A helical minibinder against a HEPN domain protein

The surface covered by the binder, on a HEPN domain-containing protein from Desulfobacterales, was formed by several helices and their neighboring loops. It mixed aromatic and aliphatic side chains with histidines and arginines. The 78-residue binder met it with its second and third helices. Everything said here about structure and binding comes from computational prediction, not measurement.

Target sequence: MPAKDKHLDIIDRNYKTLIHLSNPEPSDYTEWCIIIIYYMAFHYIQAYLDVNINEHPSSHAVLQNKIKNITQLKPLYGKYRQLEDDSRKARYEGQGFTIYSIRSDNLKNFQEIQNMIFTLLNIQDRQKYDLYKLFPLKRHS

Starting binder sequence: MKSKKEKLEKRAKKGKEKVKKYFKNKKSYQAKRFKKYIKHFLSLGIESIAKGDLEQAEYKINVAEQLMEIFKEDEKLQ

Co-folded model of the target and the binder:
């Protein structure tokens, strides 16, 4: 089984977990949602590295460096770092997050990474995940 | 018809055993948070089984299992 497909399968499992955490109300587990959103992005990057340079970085620092230095991934660096920083705050500092900030920051950064990786890998046999529907603003349906 | 209840009970029991084994002597803030929430979702799953709500039980157990997988992956990446 190609390592790319293994990463895409992991992303799908994380999406299903995110559905469970956000139902019925995402505000109860925002820190865990942030952590999962980051790992979905992490595995999209890993899928790219597997396909294009046959690499499987074993540390967050090595993966950050690859994003920074690979021309086609470089536009994602700031977006990936923001997701990673929030994930670390959620894991190590217990910082809370609002639905508004998740939608305006984390979902936006994730969507941009997902869109870019789908394009770069020409992914045609998987769906893109719409995370915005999991974090509704009740007053803005 | 296989018993979905029995399958979920087995998964929850195995999850509780994994928590005891994997978190033994782990003292980091991150390990304590993962342990706390994995146990929390397993307990909610068991409560749902007792209420006969197998759909909710499966949701809670799925979350616990995925949090365990994330913890294990994060340890490898350290």

Each mutant was compared with the parent sequence, the best binder found up to that point.

The first mutant combined Q30L, R33W, H40L and L77I. Binder Gln30 and His40 had hydrogen-bonded to target Tyr92 and Tyr29, respectively, Arg33 had made only glancing contacts, and Leu77 had rested on target Phe42 and the Ser58–His60 stretch. The mutant ranked far lower, with no reliable binding mode. Removing polar anchors while adding bulk may have been responsible.

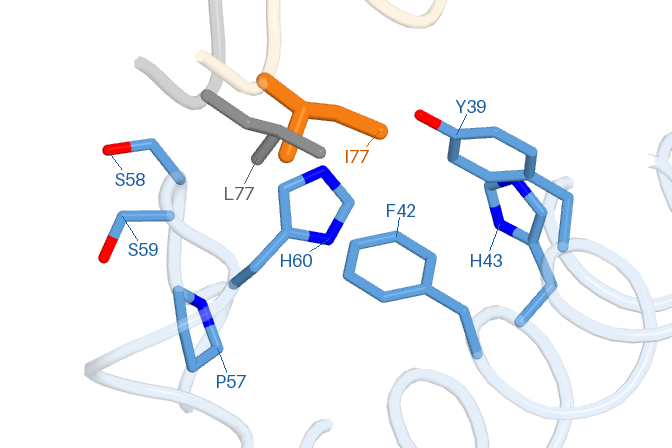
L77I near target Phe42 and His60, with the old side chain gray, the new one orange and target residues blue. In every panel, a dashed line is a polar contact in that particular model; the text follows the consensus of the predictions, so the two can differ.

F41M, L44N, L77N and Q78E followed. Besides Leu77, these replaced binder Phe41, which lay against target Leu21 and Tyr29, and two residues with little or no contact. The mutant was predicted to bind worse. The binder shifted, and new polar bonds from Asn77 to target His60 and Glu78 to target Arg88 and Tyr92 apparently did not repay the lost hydrophobic packing.

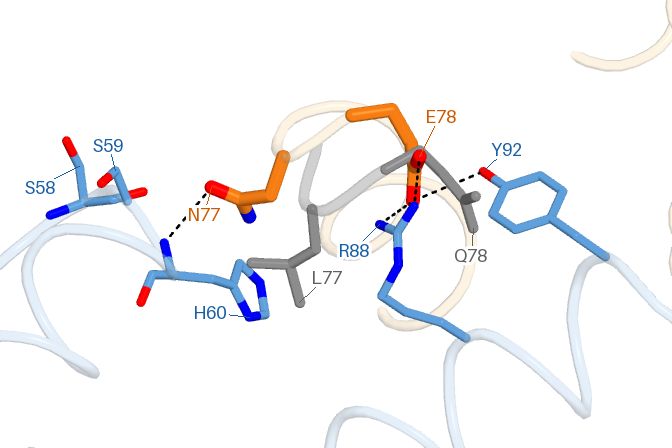
L77N and Q78E near target His60, Arg88 and Tyr92, with the old binder superimposed on the new pose.

K60D and L77M changed a third-helix lysine with no lasting contact and the leucine beside target Phe42. This pair ranked higher and became the parent sequence. Asp60 hydrogen-bonded to target His20, while Met77 kept the leucine's contacts, reached target Pro57 and made a backbone hydrogen bond with target His60. Flexible methionine probably suited this loop, although either replacement could have supplied the gain.

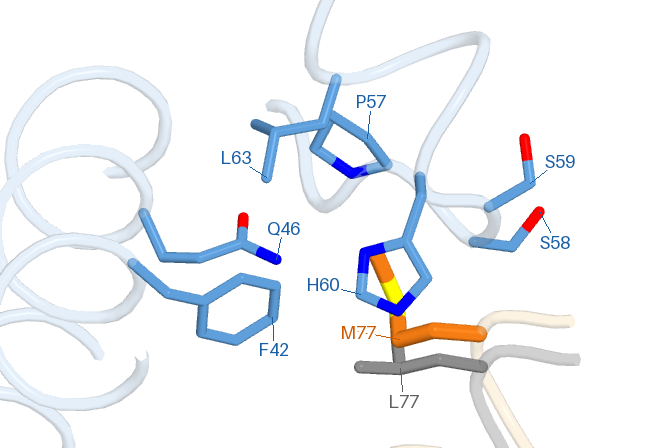
L77M among target Phe42, Pro57, Ser58, Ser59 and His60.

Q30E and E73P replaced the glutamine bonded to target Arg91 and Tyr92 and a glutamate that met target Phe42 and His43. A weaker binder was expected. Glu30 formed a salt bridge with target Arg91, but Pro73 lost touch with the target and, lacking an amide hydrogen, may have disturbed the third helix.

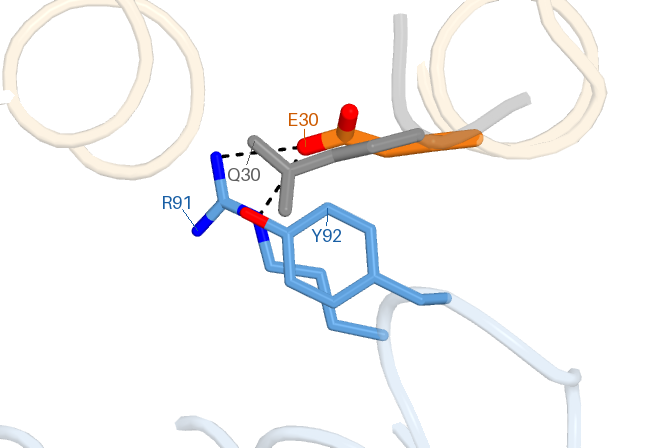
Q30E beside target Arg91 and Tyr92.

Y29F and R33K altered a tyrosine lying on target Arg91, Tyr92 and Glu93, and the loosely engaged arginine. The pair was predicted to be harmless but was not kept. Lys33 gained contacts, including a salt bridge with target Glu31, perhaps offset by Phe29 losing target Glu93 and binder Phe34 losing target Arg91.

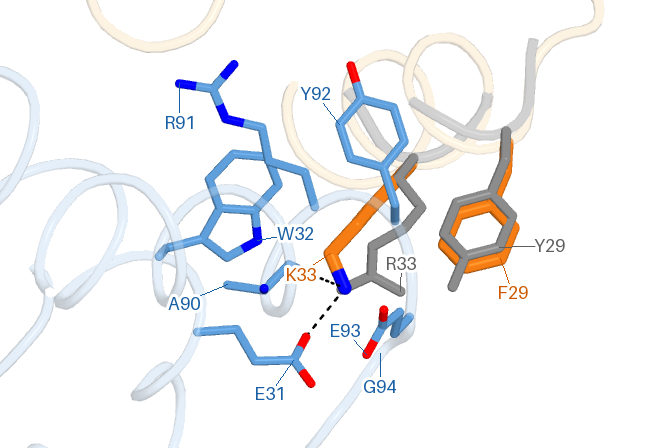
R33K and Y29F near target Glu31, Trp32, Arg91 and Tyr92.

F41W and L44D changed the phenylalanine on target Leu21 and Tyr29 and a leucine that only grazed the latter. By the model, this mutant was less likely to bind. Trp41 kept the same partners and Asp44 had none, so the contacts left the decline largely unexplained.

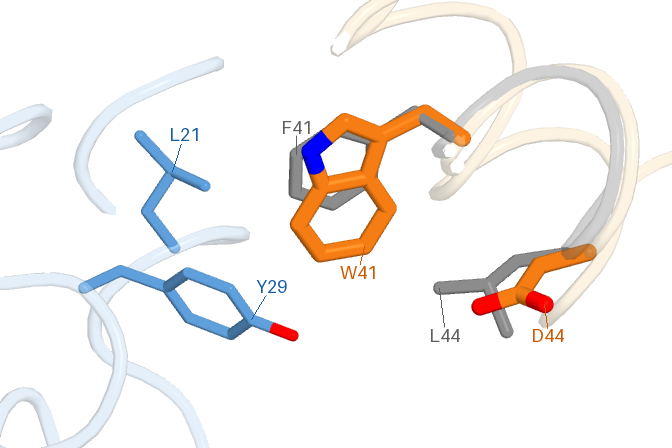
F41W and L44D near target Leu21 and Tyr29.

V63A and K76A shortened a valine seated on target Thr17 and His20 and a lysine that brushed target Ser58. The mutant ranked lower. Ala63 scarcely reached the target helix, while Ala76 remained peripheral. Thinner packing at position 63 may have contributed, though the replacements were not separated.

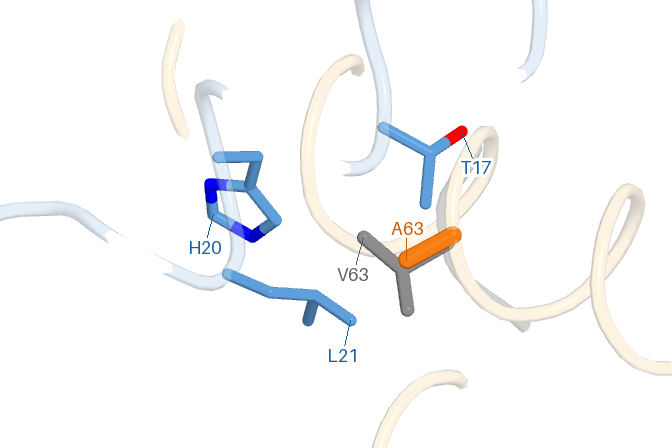
V63A opposite target Thr17, His20 and Leu21.

Y37M, V63Q, I70K and D74I came next. Besides Val63, they replaced binder Tyr37, on target Tyr29 and Trp32; Ile70, on target Tyr39; and Asp74, bonded to target Tyr39, His60 and Arg91. Predicted binding was far worse, and no dependable pose emerged. Putting polar groups at hydrophobic sites while removing a salt bridge probably mismatched the surface.

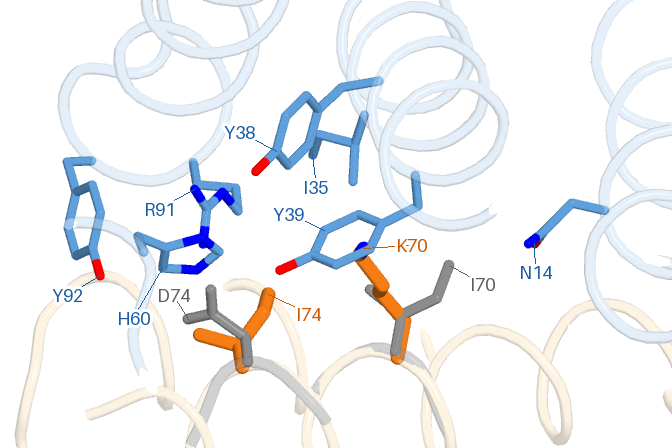
I70K and D74I near target Tyr39, His60 and Arg91, with the mutant superimposed on the earlier pose.

Y29H, R33L, H40K and K76A revisited the tyrosine beside target Tyr92, the loose arginine, the histidine bonded to target Tyr29 and the peripheral lysine. The set was predicted to be helpful and was carried forward. His29 hydrogen-bonded to the backbone of target Arg91, Leu33 settled against target Trp32 and Arg91, and Lys40 preserved the bond to target Tyr29. Leucine plausibly suited the indole ring and the arginine's aliphatic stem, but its share was not isolated.

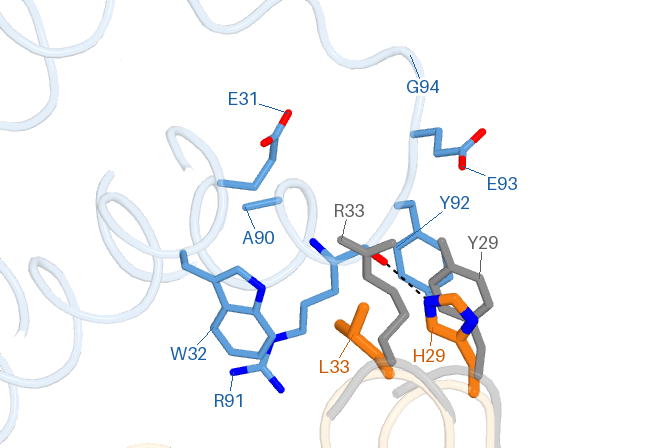
Y29H and R33L near target Trp32, Arg91 and Tyr92.

Y59H, L67E, E73Y and D74Y all fell in the third helix. The old residues had touched, in order, target His20, Trp32, Tyr39 with His43, and Tyr39 with Arg91. The mutant was expected to be a much weaker binder and could not be placed with confidence. A carboxylate facing tryptophan and bulky rings in place of acids were plausible causes.

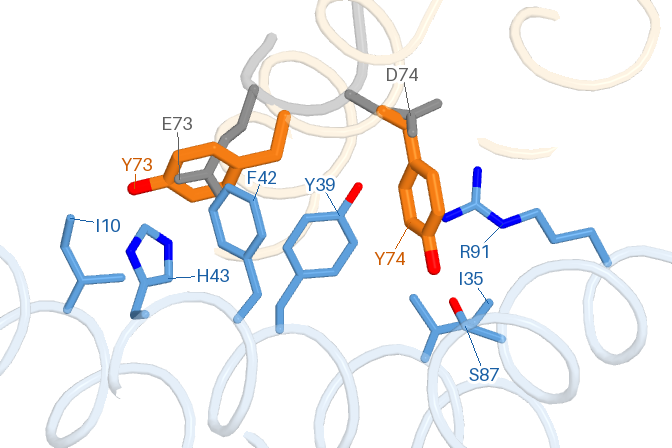
E73Y and D74Y near target Tyr39, His43 and Arg91, with the mutant superimposed on the earlier pose.

Y37I and Y59K replaced binder tyrosines resting on target Trp32 and His20, respectively. The mutant ranked higher and became the new parent sequence. Ile37 touched both Tyr29 and Trp32 of the target, Lys59 stayed on target His20, and binder Gln66 gained a hydrogen bond to target Arg13. A compact hydrophobic side chain may have fitted the two rings well; neither position seemed to need a ring of its own.

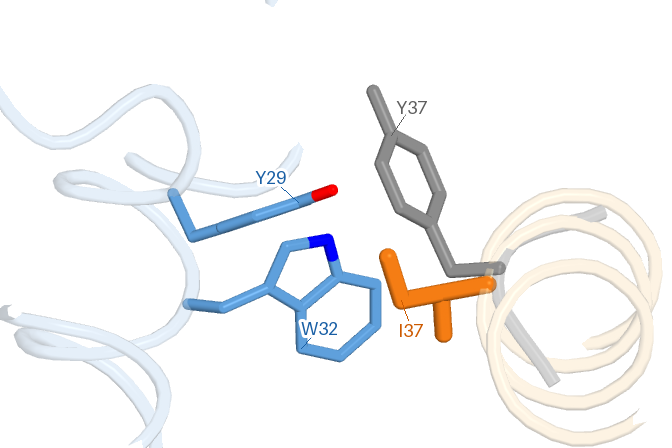
Y37I beside target Tyr29 and Trp32.

L33E, I37E, D60E and D74P changed two aliphatic residues on target Trp32, the aspartate bonded to target His20 and the aspartate paired with target Arg91. The combination was predicted to be very harmful. Glu37 hydrogen-bonded to target Trp32, but Glu33 disengaged, Glu60 lost its hydrogen bond and Pro74 gave up the salt bridge. These losses, with a helical proline, probably acted together.

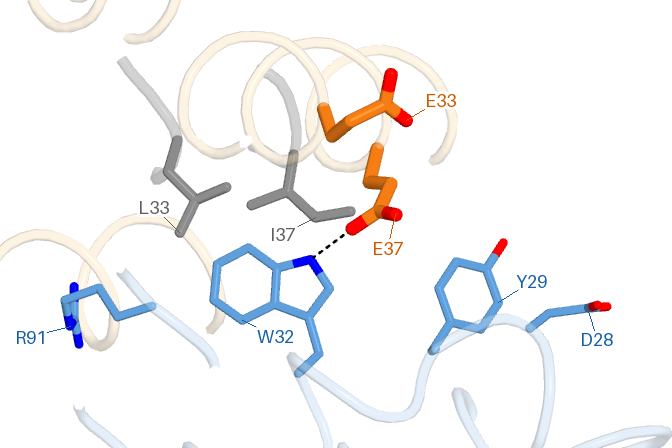
I37E and L33E near target Tyr29, Trp32 and Arg91.

Q30D and E69L replaced the glutamine bonded to target Arg91 and Tyr92 and a glutamate without a steady partner. The ranking was essentially unchanged, and the parent sequence stayed. Asp30 formed salt bridges with target Arg88 and Arg91, apparently an even trade for the glutamine's hydrogen bonds. Leu69 found no partner.

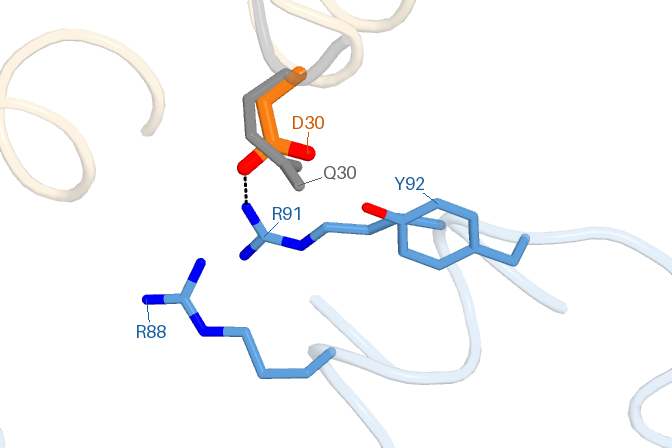
Q30D near target Arg88, Arg91 and Tyr92.

Q56N and E73N shortened a glutamine skimming target His20 and the glutamate that met target Tyr39, Phe42 and His43. Both together were predicted to be harmless, though neither was retained. Asn73 touched only target Phe42, suggesting that the hydrogen bond to target His43 was dispensable.

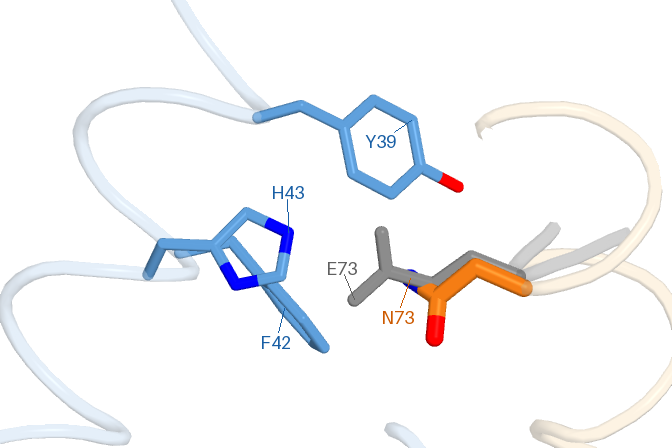
E73N near target Tyr39, Phe42 and His43.

Q30D, Q56L, N62L and E73I changed both of those glutamines, that same glutamate and an asparagine with no lasting contact. The mutant was predicted to bind better and took over as the parent sequence. Asp30 paired with target Arg91, Leu62 lay on target Lys16, and Ile73 on target Tyr39 and Phe42, while Leu56 stayed marginal. Binder Leu67 and Ile70 also reached target Ile36. Since Q30D had appeared in a neutral mutant, broader hydrophobic packing was the likelier explanation.

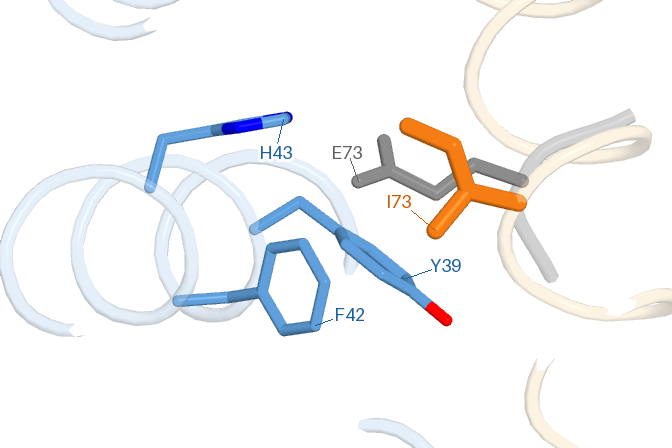
E73I near target Tyr39, Phe42 and His43.

H29Y, I37E, E55D and V63A altered the histidine at target Arg91 and Tyr92, the isoleucine on target Tyr29 and Trp32, an unengaged glutamate and the valine on target Thr17, His20 and Leu21. The mutant ranked about level and was set aside. Binder Tyr29 kept the backbone hydrogen bond and added packing on target Arg91, Glu37 bonded to target Trp32, and Ala63 again lost packing. Thus I37E and V63A, both seen in lower-ranking mutants, could be tolerated in another context.

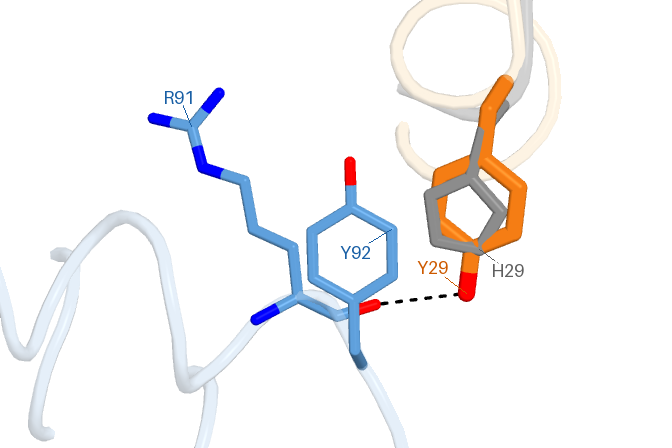
H29Y beside target Arg91 and Tyr92.

L62F and V63I enlarged the leucine on target Lys16 and the neighboring valine on target Thr17, His20 and Leu21. By the model, binding was about as likely as before, so neither was kept. Phe62 spread onto target Arg13, Thr17 and His20, and Ile63 retained the valine's partners. Lost contacts with target Ile36 and the loss of binder Asp60's hydrogen bond may have cancelled the benefit.

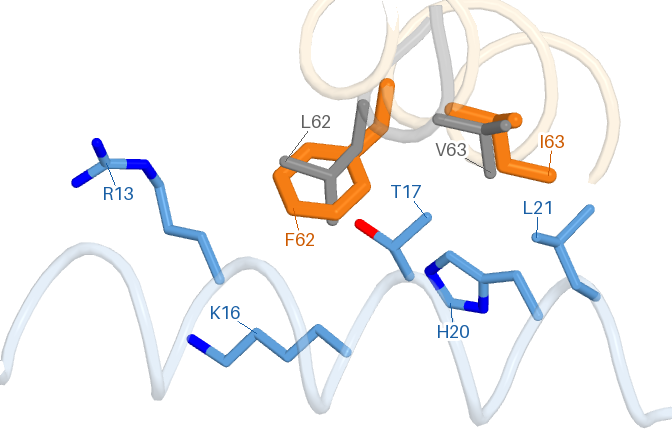
L62F and V63I along target Arg13, Lys16, Thr17, His20 and Leu21.

I73V and A76V changed the isoleucine on target Tyr39 and Phe42 and the alanine near target Ser58. The mutant ranked alongside the parent sequence, which was retained. Both valines kept their predecessors' contacts, suggesting that these sites tolerated modest changes in size.

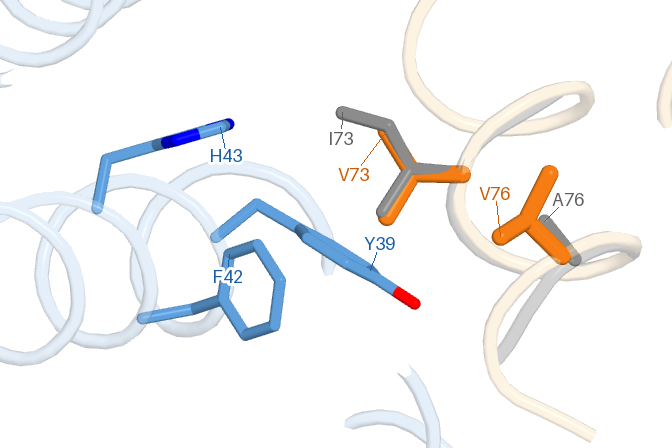
I73V and A76V, shown with target Tyr39, Phe42 and His43.

The best design therefore carried Y29H, Q30D, R33L, Y37I, H40K, Q56L, Y59K, K60D, N62L, E73I, K76A and L77M. It ranked far higher than the starting binder, and its interface was predicted with confidence.

Final binder sequence: MKSKKEKLEKRAKKGKEKVKKYFKNKKSHDAKLFKKIIKKFLSLGIESIAKGDLELAEKDILVAEQLMEIFKIDEAMQ

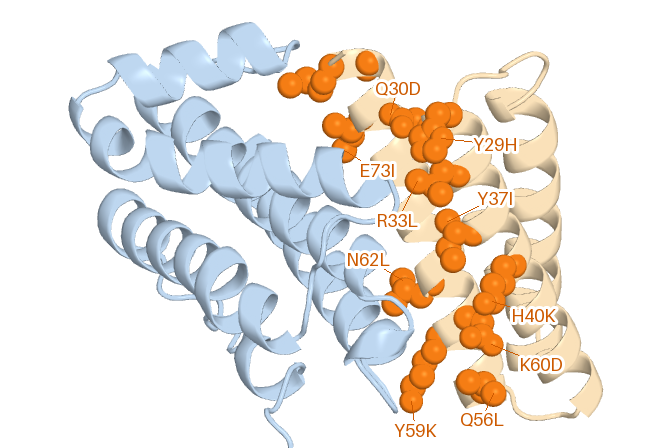
The final complex, with the target pale blue, the binder pale orange and side chains that differ from the start as orange spheres.

For this target, the predictions favored a hydrophobic center bordered by polar anchors. On the binder's second helix, aliphatic residues at 33 and 37 and phenylalanines at 34 and 41 covered target Trp32, Tyr29 and Leu21. On the third, aliphatic residues at 62, 63, 67, 70 and 73 ran from target Lys16 and Thr17 to Ile36, Tyr39 and Phe42, and methionine at 77 fitted the target's Pro57–His60 stretch. Binder Asp74, present in every improved design, paired with target Arg88 and Arg91, with Asp30 also engaging the latter. Hydrogen bonds from binder positions 29, 40, 60 and 66 reached the target's Arg91 backbone, Tyr29, His20 and Arg13, respectively. With the caution that replacements were always tested in groups, the predictions disfavored proline in the third helix, loss of the acid at 74, and polar or charged residues at several hydrophobic positions at once.